# Side-chain edits in an antibody Fv directed at CD2

The target was hominid CD2, an adhesion protein of T cells and natural killer cells. The site was a lysine-rich surface of strands and adjoining loops, with several acidic residues and a small hydrophobic patch.

Target sequence: MSFPCKFVASFLLIFNVSSKGAVSKEITNALETWGALGQDINLDIPSFQMSDDIDDIKWEKTSDKKKIAQFRKEKETFKEKDTYKLFKNGTLKIKHLKTDDQDIYKVSIYDTKGKNVLEKIFDLKIQGKCSFP

Starting Fv: VH: EVQLVESGGGLVQPGGSLRLSCATSGYFDKYDWLHWMRQAPGKGLEWVAGILLVLDKTSYADSVKGRFTISVDKSKNTLYLQMNSLRAEDTAVYYCARRSLVFQEQEGDDSYVWGQGTLVTVSS VL: DIQMTQSPSSLSASVGDRVTITCRASQDIDGDLNWYQQKPGKAPKLLIYYARNLASGVPSRFSGSGSGTDYTLTISSLQPEDFATYYCQQDFNTHETFGAGTKVEIK

The two are predicted to dock like this:
């Protein structure tokens, strides 16, 4: 008999987000995200709203700089594996998480003029199943 | 405002070894790429090696693979390049560089910072 | 490795001129191209990332364009501080490569 493990996504709480450039500091936009081995996860883009001005939403893995999913004009134009699903709001779902899904995921969003609107990174960490004697 | 300072360059014979260091006035963000670049006298820029600390992921130019090793000592906040089996064509000014994974979230200065370089001369 | 062919290798121009530098990749790099400026005795400075996006603090007279294999850096009205060498760099894979550079000289 095994007990379910509760995986708690670490909040990267930006409760001091009003940082100033006057102090030398570490700047990060990483969203630490915890997934469970064998389960699905959604990488939701915070504060992003789809609009007619958005042309390109591209997801990639940082370790090999490989494009994994892409929307152009609200249509899926690329998906590396069937285990990825890209929603119309830009959210990336990764199905049936495996250990080699642990990576830094980057989303880049461009408007119809090719200008970068937003870039975010997701630090996806994967925990295995827990079992108790 | 963050500065990178390379050291450890000098004259070395072919087949020799040298270790370059790169120190920062701040600290290395685990989500940044750290790189070594080089520029031979009168020549263009060449990427040599990179490391992403959070993934412990390294990559090397084909010209140096198997001879050079990039590493970071987190306790000393220092990036290294161990160069072995040096050749005359390795003669260059070596730069360290730090690049943020994303550009829009950086404050003040650029998301990509280079040091001022250290000269390595490989000559018999 | 992805080869980056940059042209011209050098050019002479006057203050106020429009300057255009091209870079061709040996394969499609999906817009993952950066432009750098380097002055003698100085470290390179990032100007443009992802083909057309200005780095922080870069003057608007600099612009980038292109897609696929062909990319262009344009300086709309050359200033005295713009006399330098310019490099393109692909950032498409982990084996980054630079173009050979374009030296912009005073006419």

All structures and outcomes here were computed, and none was measured. Numbering is sequential along each chain. Binder residues are labelled VH or VL, and unlabelled residues belong to CD2. Each variant was built from and compared with the parent sequence, meaning the best design up to that point.

## 1. VH D29G/Y31F/L52T

VH D29G/Y31F/L52T scored below the parent sequence. VH Y31, in CDR-H1, had packed against A30, I104 and I121 while hydrogen bonding to E32 and D123. Phenylalanine kept the packing but, lacking a hydroxyl, lost the bonds. Threonine at VH 52 also gave up the leucine's contact with T62, so either loss could have contributed.

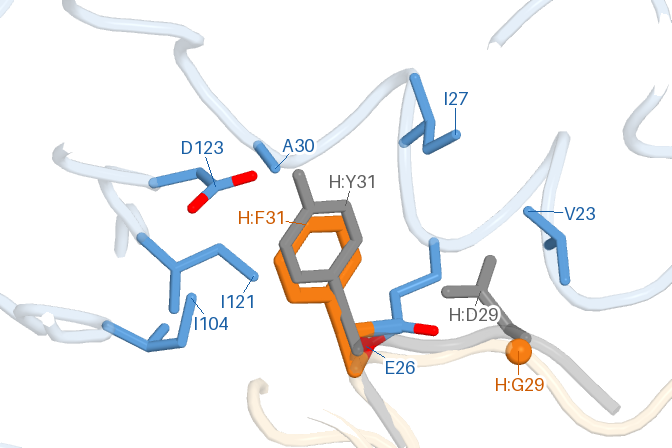
VH Y31F and D29G near CD2 E26, A30, I104, I121 and D123, with old side chains gray, new ones orange and target residues blue. Each close-up shows one of several predicted models, with close polar atoms joined by dashes; the discussion ignores those that don't recur across predictions.

## 2. VH L53V with VL N93T/H95V

VH L53V with VL N93T/H95V was a better predicted binder and became the parent sequence. The contacts offered little explanation. VH 53 and VL 95 had no steady target contact before or after, and VL 93 kept its backbone hydrogen bond to K65. Nearby, VL D91 exchanged its salt bridge with K65 for a backbone hydrogen bond.

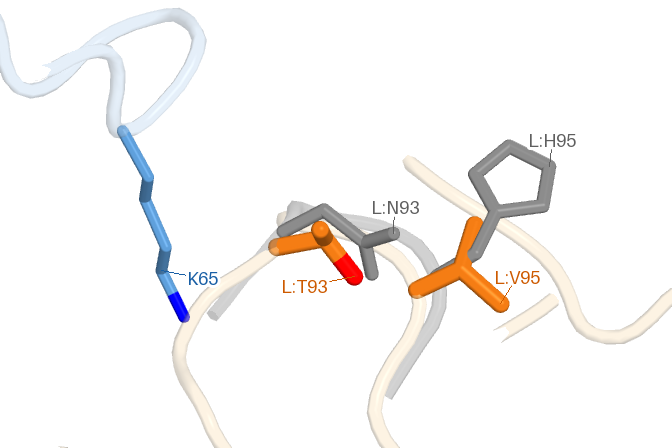
VL N93T and H95V shown with CD2 K65.

## 3. VH D29S/E105P with VL D32E

VH D29S/E105P with VL D32E scored level with the parent sequence, which was retained. Serine at VH 29 lost a hydrogen bond to the T28 backbone, and VH 105 remained clear of the target. Glutamate at VL 32 preserved the salt bridge to K58, suggesting that either acid could serve there.

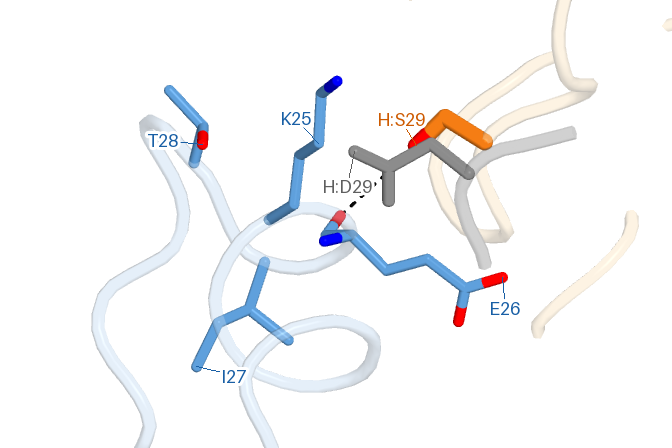
VH D29S beside CD2 K25, E26, I27 and T28.

## 4. VH Y31W/R99W with VL T94D

VH Y31W/R99W with VL T94D scored far below the parent sequence. No reliable pose emerged, so the new contacts were unknown. Previously VH Y31 had rested on I104 and I121, VH R99 had lain near the like-charged K65, and VL T94 had packed against D64 and K65. Bulky tryptophans or an acid beside D64 may have been hard to accommodate.

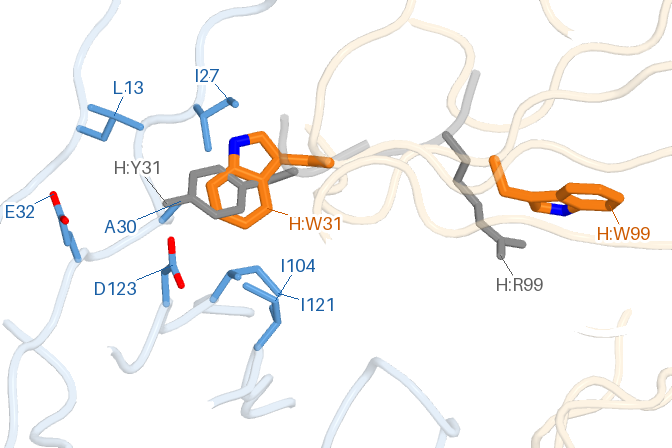
VH Y31W and R99W with CD2 A30, E32, I104, I121 and D123.

## 5. VH Y31N/V102S with VL Y50V

VH Y31N/V102S with VL Y50V was a much poorer predicted binder. The pose shifted, and asparagine at VH 31 bonded to T28 but left I104, I121 and D123. Serine at VH 102 only grazed E119 and I121, where valine had packed. Valine at VL 50 still touched Y110 but could not make the tyrosine's hydrogen bonds to K106 and E119. The smaller side chains probably filled the site too sparsely.

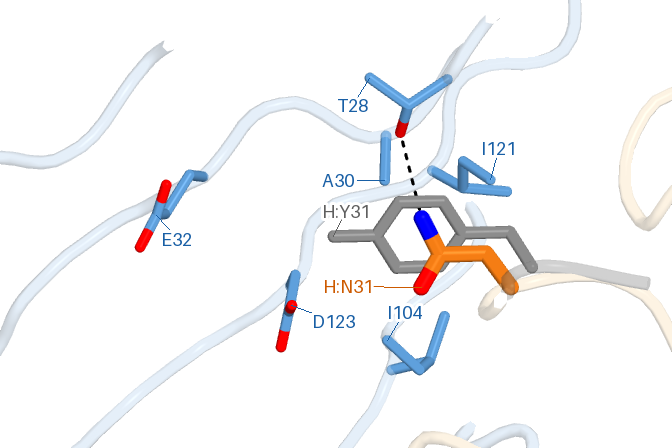
VH Y31N near CD2 T28, A30, I104, I121 and D123.

## 6. VH V102Y with VL N53H

VH V102Y with VL N53H scored far below the parent sequence. In a shifted pose, the larger CDR-H3 residue packed against N29 and I121 and lost E119. Histidine at VL 53 kept the asparagine's bond to the G114 backbone but not that to N116, and VL Y50 lost its bond to K106. The added bulk may have disturbed this polar network.

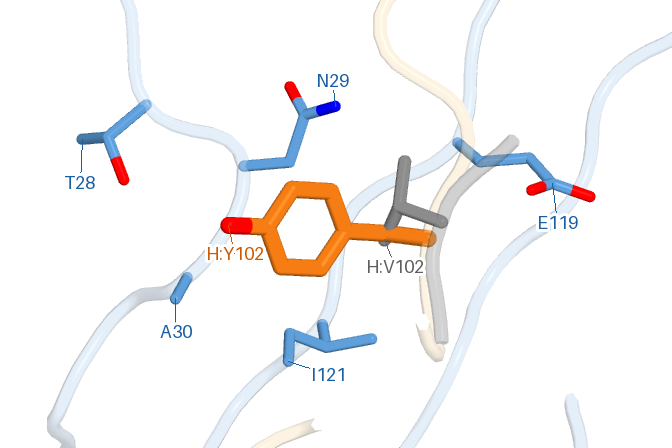
VH V102Y with CD2 N29, E119 and I121.

## 7. VH Q104P/Q106S

With VH Q104P/Q106S, the Fv scored below the parent sequence. Proline only brushed N116, against which glutamine had packed, while VH 106 stayed out of contact. VH L101 lost its backbone bond to K106 and VH V102 its packing on E119, possibly because proline constrained CDR-H3.

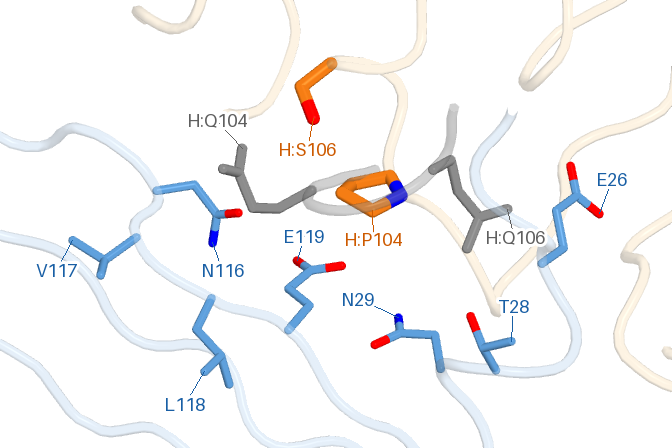
VH Q104P and Q106S near CD2 N29, N116 and E119.

## 8. VL D30L/D91N

VL D30L/D91N gave a much poorer predicted binder. VL D30, in CDR-L1, had formed salt bridges with K58 and K67, whereas leucine merely packed against K67. The neighbouring bridge from VL D32 to K58 also disappeared, although asparagine at VL 91 still bonded to K65. Removing acids that faced a lysine cluster was the likely cost.

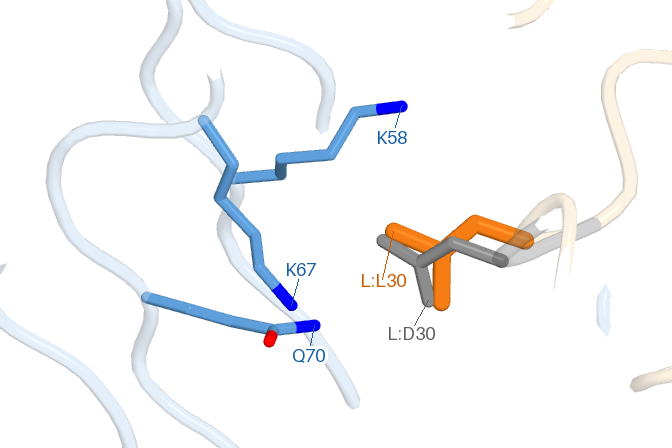
VL D30L beside CD2 K58, K67 and Q70.

## 9. VH Y31R/K57G

VH Y31R/K57G scored far below the parent sequence. The complex could not be modelled with confidence. The edits removed the ring lying on I104 and I121 and a CDR-H2 lysine that had packed against S63. Arginine might pair with nearby acids, but was probably a poor cover for the hydrophobic patch.

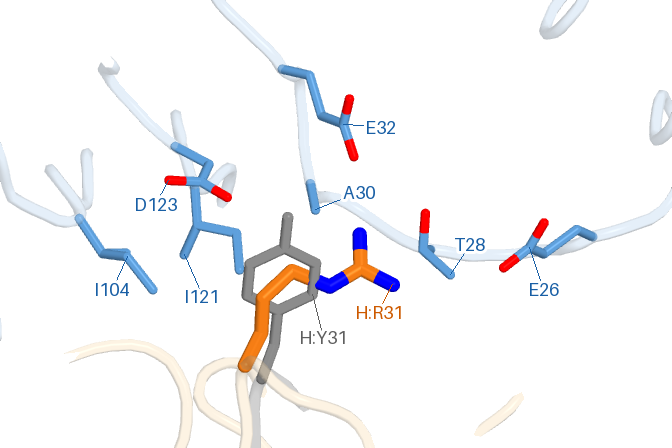
VH Y31R with CD2 E32, I104, I121 and D123.

## 10. VH Y27E/L55G

The VH Y27E/L55G variant was a poorer predicted binder. VH Y27 had packed against I27, and VH L55 against S63 and I104. Neither replacement kept a steady contact and the pose moved, consistent with a loss of nonpolar packing.

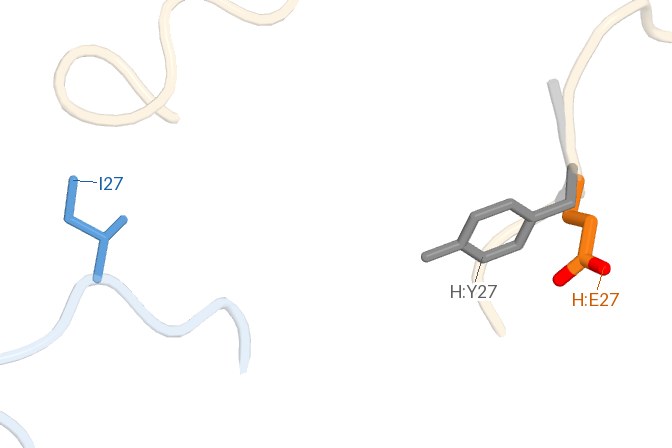
VH Y27E beside CD2 I27.

## 11. VH L101Y with VL T93A

VH L101Y with VL T93A scored below the parent sequence. Tyrosine kept the leucine's contacts with T62 and I121, but packed against K106 instead of bonding to it through the backbone. Alanine at VL 93 preserved the backbone bond to K65. The contacts thus pointed to VH 101, though that edit was not tested alone.

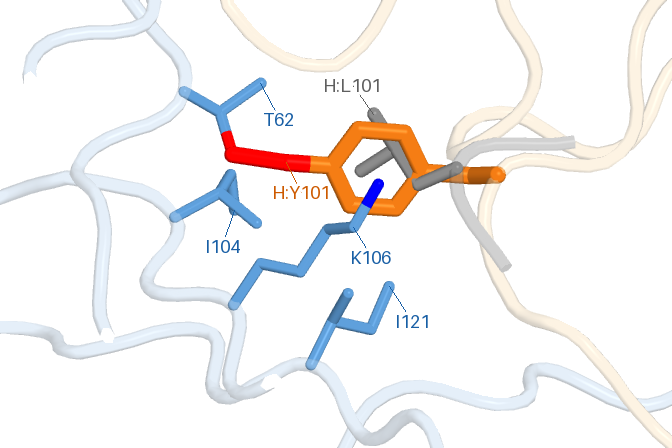
VH L101Y among CD2 T62, I104, K106 and I121.

## 12. VH V102K/Q104Y with VL Y50F

VH V102K/Q104Y with VL Y50F was a far poorer predicted binder. Lysine at VH 102 packed on T28, N29 and I121 without pairing with E119, and tyrosine at VH 104 left N116. Phenylalanine at VL 50 retained Y110 but lost the hydroxyl bonds to K106 and E119. The backbone bonds from VH L101 and VH F103 to those same residues also vanished, suggesting that the centre of the interface had loosened.

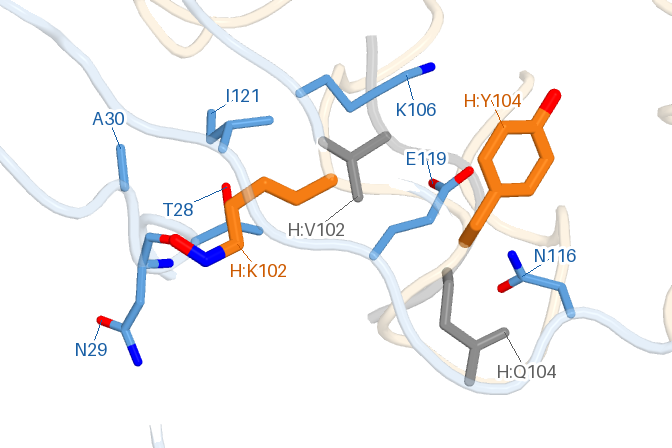
VH V102K and Q104Y near CD2 T28, N29, N116, E119 and I121.

## 13. VH D29S with VL F92H

VH D29S with VL F92H scored below the parent sequence. Serine again lost the bond to T28, while VL 92 only grazed K65 as either residue. VL Y50 exchanged its bond to K106 for one to K58 and lost its packing on N116. Because VH D29S had been tolerated in variant 3, an indirect effect of VL F92H was plausible but unproven.

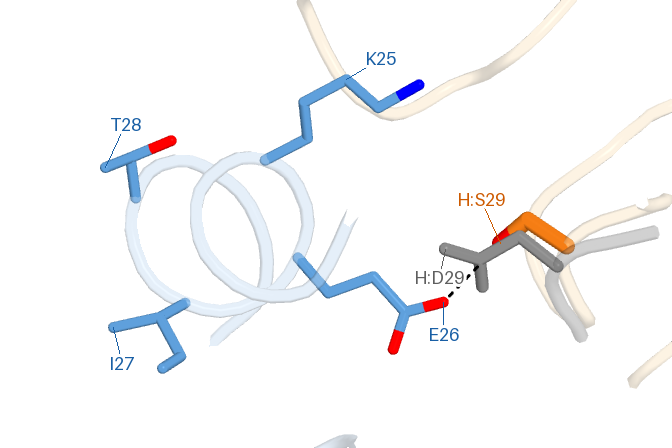
VH D29S with CD2 K25, E26, I27 and T28.

## 14. VH F103V/E107Y with VL D30L

VH F103V/E107Y with VL D30L scored far below the parent sequence. VH 103 kept its backbone bond to E119, and VH 107 remained out of contact. Leucine at VL 30 packed against K67 and F78 and bonded to K67 through its backbone, but the salt bridges were gone. VL Y50 also lost its bonds to K106 and E119. As in variant 8, nonpolar contact appeared not to replace charge pairing.

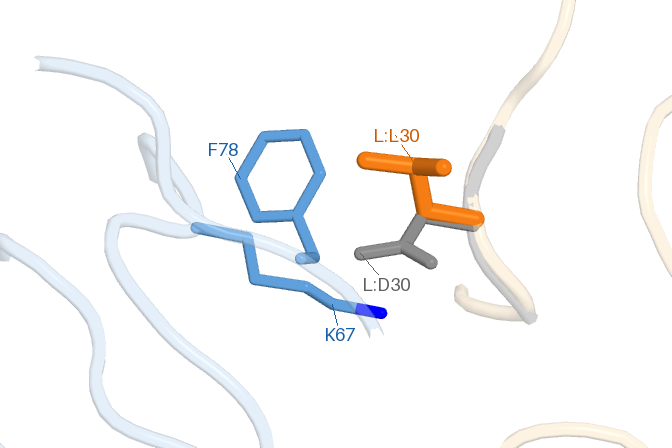
VL D30L near CD2 K67 and F78, with the old binder laid onto the new pose.

## 15. VH Y31N/L52T/Q104Y

VH Y31N/L52T/Q104Y produced a much poorer predicted binder. Tyrosine at VH 104 extended its contacts from N116 through E119, adding hydrogen bonds. However, asparagine at VH 31 retained only I121, threonine at VH 52 lost T62, and VH L55 came away from I104. Uncovering the hydrophobic patch probably outweighed the gains.

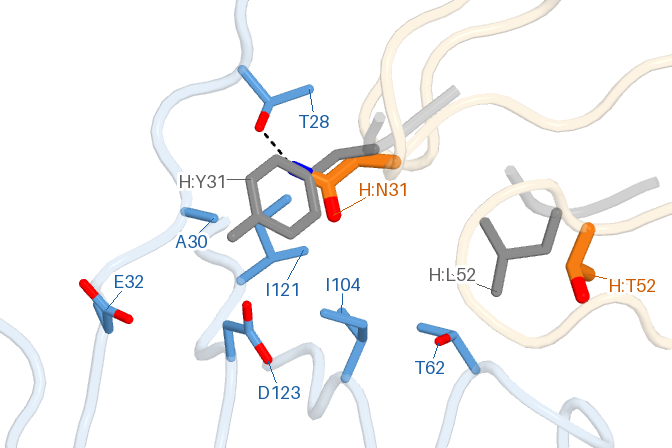
VH Y31N and L52T with CD2 T62, I104, I121 and D123.

## 16. VH Q104Y/Q106E with VL E96D

VH Q104Y/Q106E with VL E96D scored far below the parent sequence. The pose changed, with tyrosine at VH 104 lying on K25, E26 and I27 rather than N116, and glutamate at VH 106 grazing S24. Aspartate at VL 96 kept the salt bridge to K65. CDR-H3 lost its backbone bonds to K106 and E119, which may account for the decline.

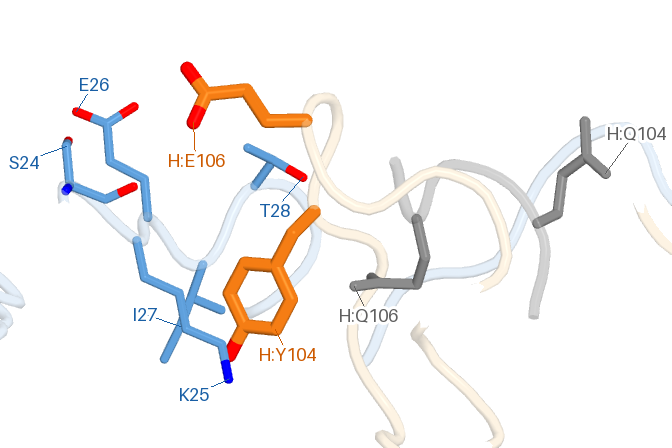
VH Q104Y and Q106E near CD2 S24, K25, E26 and I27, with the old binder laid onto the new pose.

## 17. VH D32V/R98I

VH D32V/R98I scored above the parent sequence and was carried forward. VH D32 had formed a salt bridge with K25, while VH R98 had pressed a like charge against that lysine. Neither replacement made steady target contact. Relief of repulsion may have outweighed the lost bridge, or the nonpolar pair may have supported the loops better. The two edits were not separated.

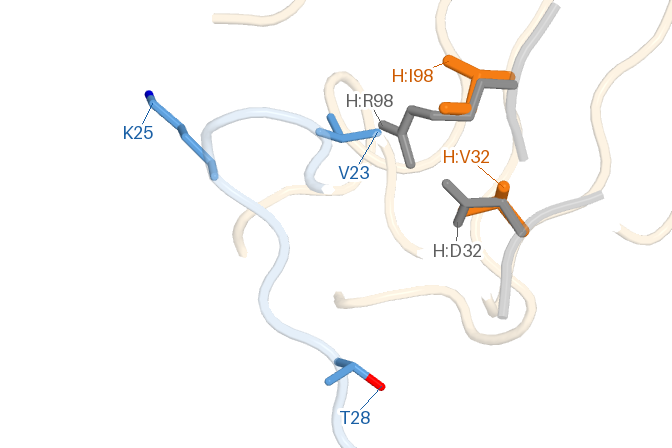
VH R98I and D32V near CD2 V23, K25 and T28.

## Final design and what the site favors

The best design combined VH D32V/L53V/R98I with VL N93T/H95V. It was a far better predicted binder than the starting Fv, with a confidently modelled interface.

Final Fv: VH: EVQLVESGGGLVQPGGSLRLSCATSGYFDKYVWLHWMRQAPGKGLEWVAGILVVLDKTSYADSVKGRFTISVDKSKNTLYLQMNSLRAEDTAVYYCAIRSLVFQEQEGDDSYVWGQGTLVTVSS VL: DIQMTQSPSSLSASVGDRVTITCRASQDIDGDLNWYQQKPGKAPKLLIYYARNLASGVPSRFSGSGSGTDYTLTISSLQPEDFATYYCQQDFTTVETFGAGTKVEIK

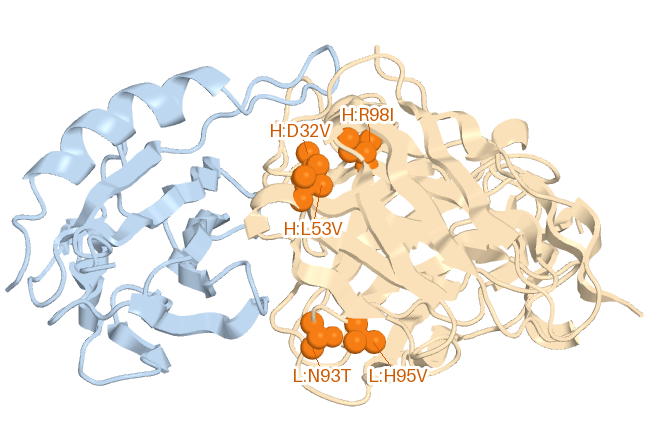
The final complex, with CD2 pale blue, the Fv pale orange and side chains that differ from the start as orange spheres.

Edits were always combined, so preferences at single positions remain inferences. The predictions favored tyrosine at VH 31, with its ring on I104 and I121 and its hydroxyl reaching D123, and at VL 50, bonding to K106 and E119. Aliphatic side chains at VH 52, 54, 55, 101 and 102 suited the surface around T62, I104, I121 and E119, with CDR-H3 placed to make backbone bonds to K106 and E119. Acids at VL 30, 32 and 96 matched K58, K67 and K65, and VL N53 suited the backbone of G114 and N116.

The predictions disfavored replacing either key tyrosine, removing the VL 30 charge, exchanging VH V102 for a polar or bulky residue, and placing proline or tyrosine at VH 104. They favored keeping these central contacts intact while using nonpolar residues at VH 32 and 98, so that no arginine crowded K25.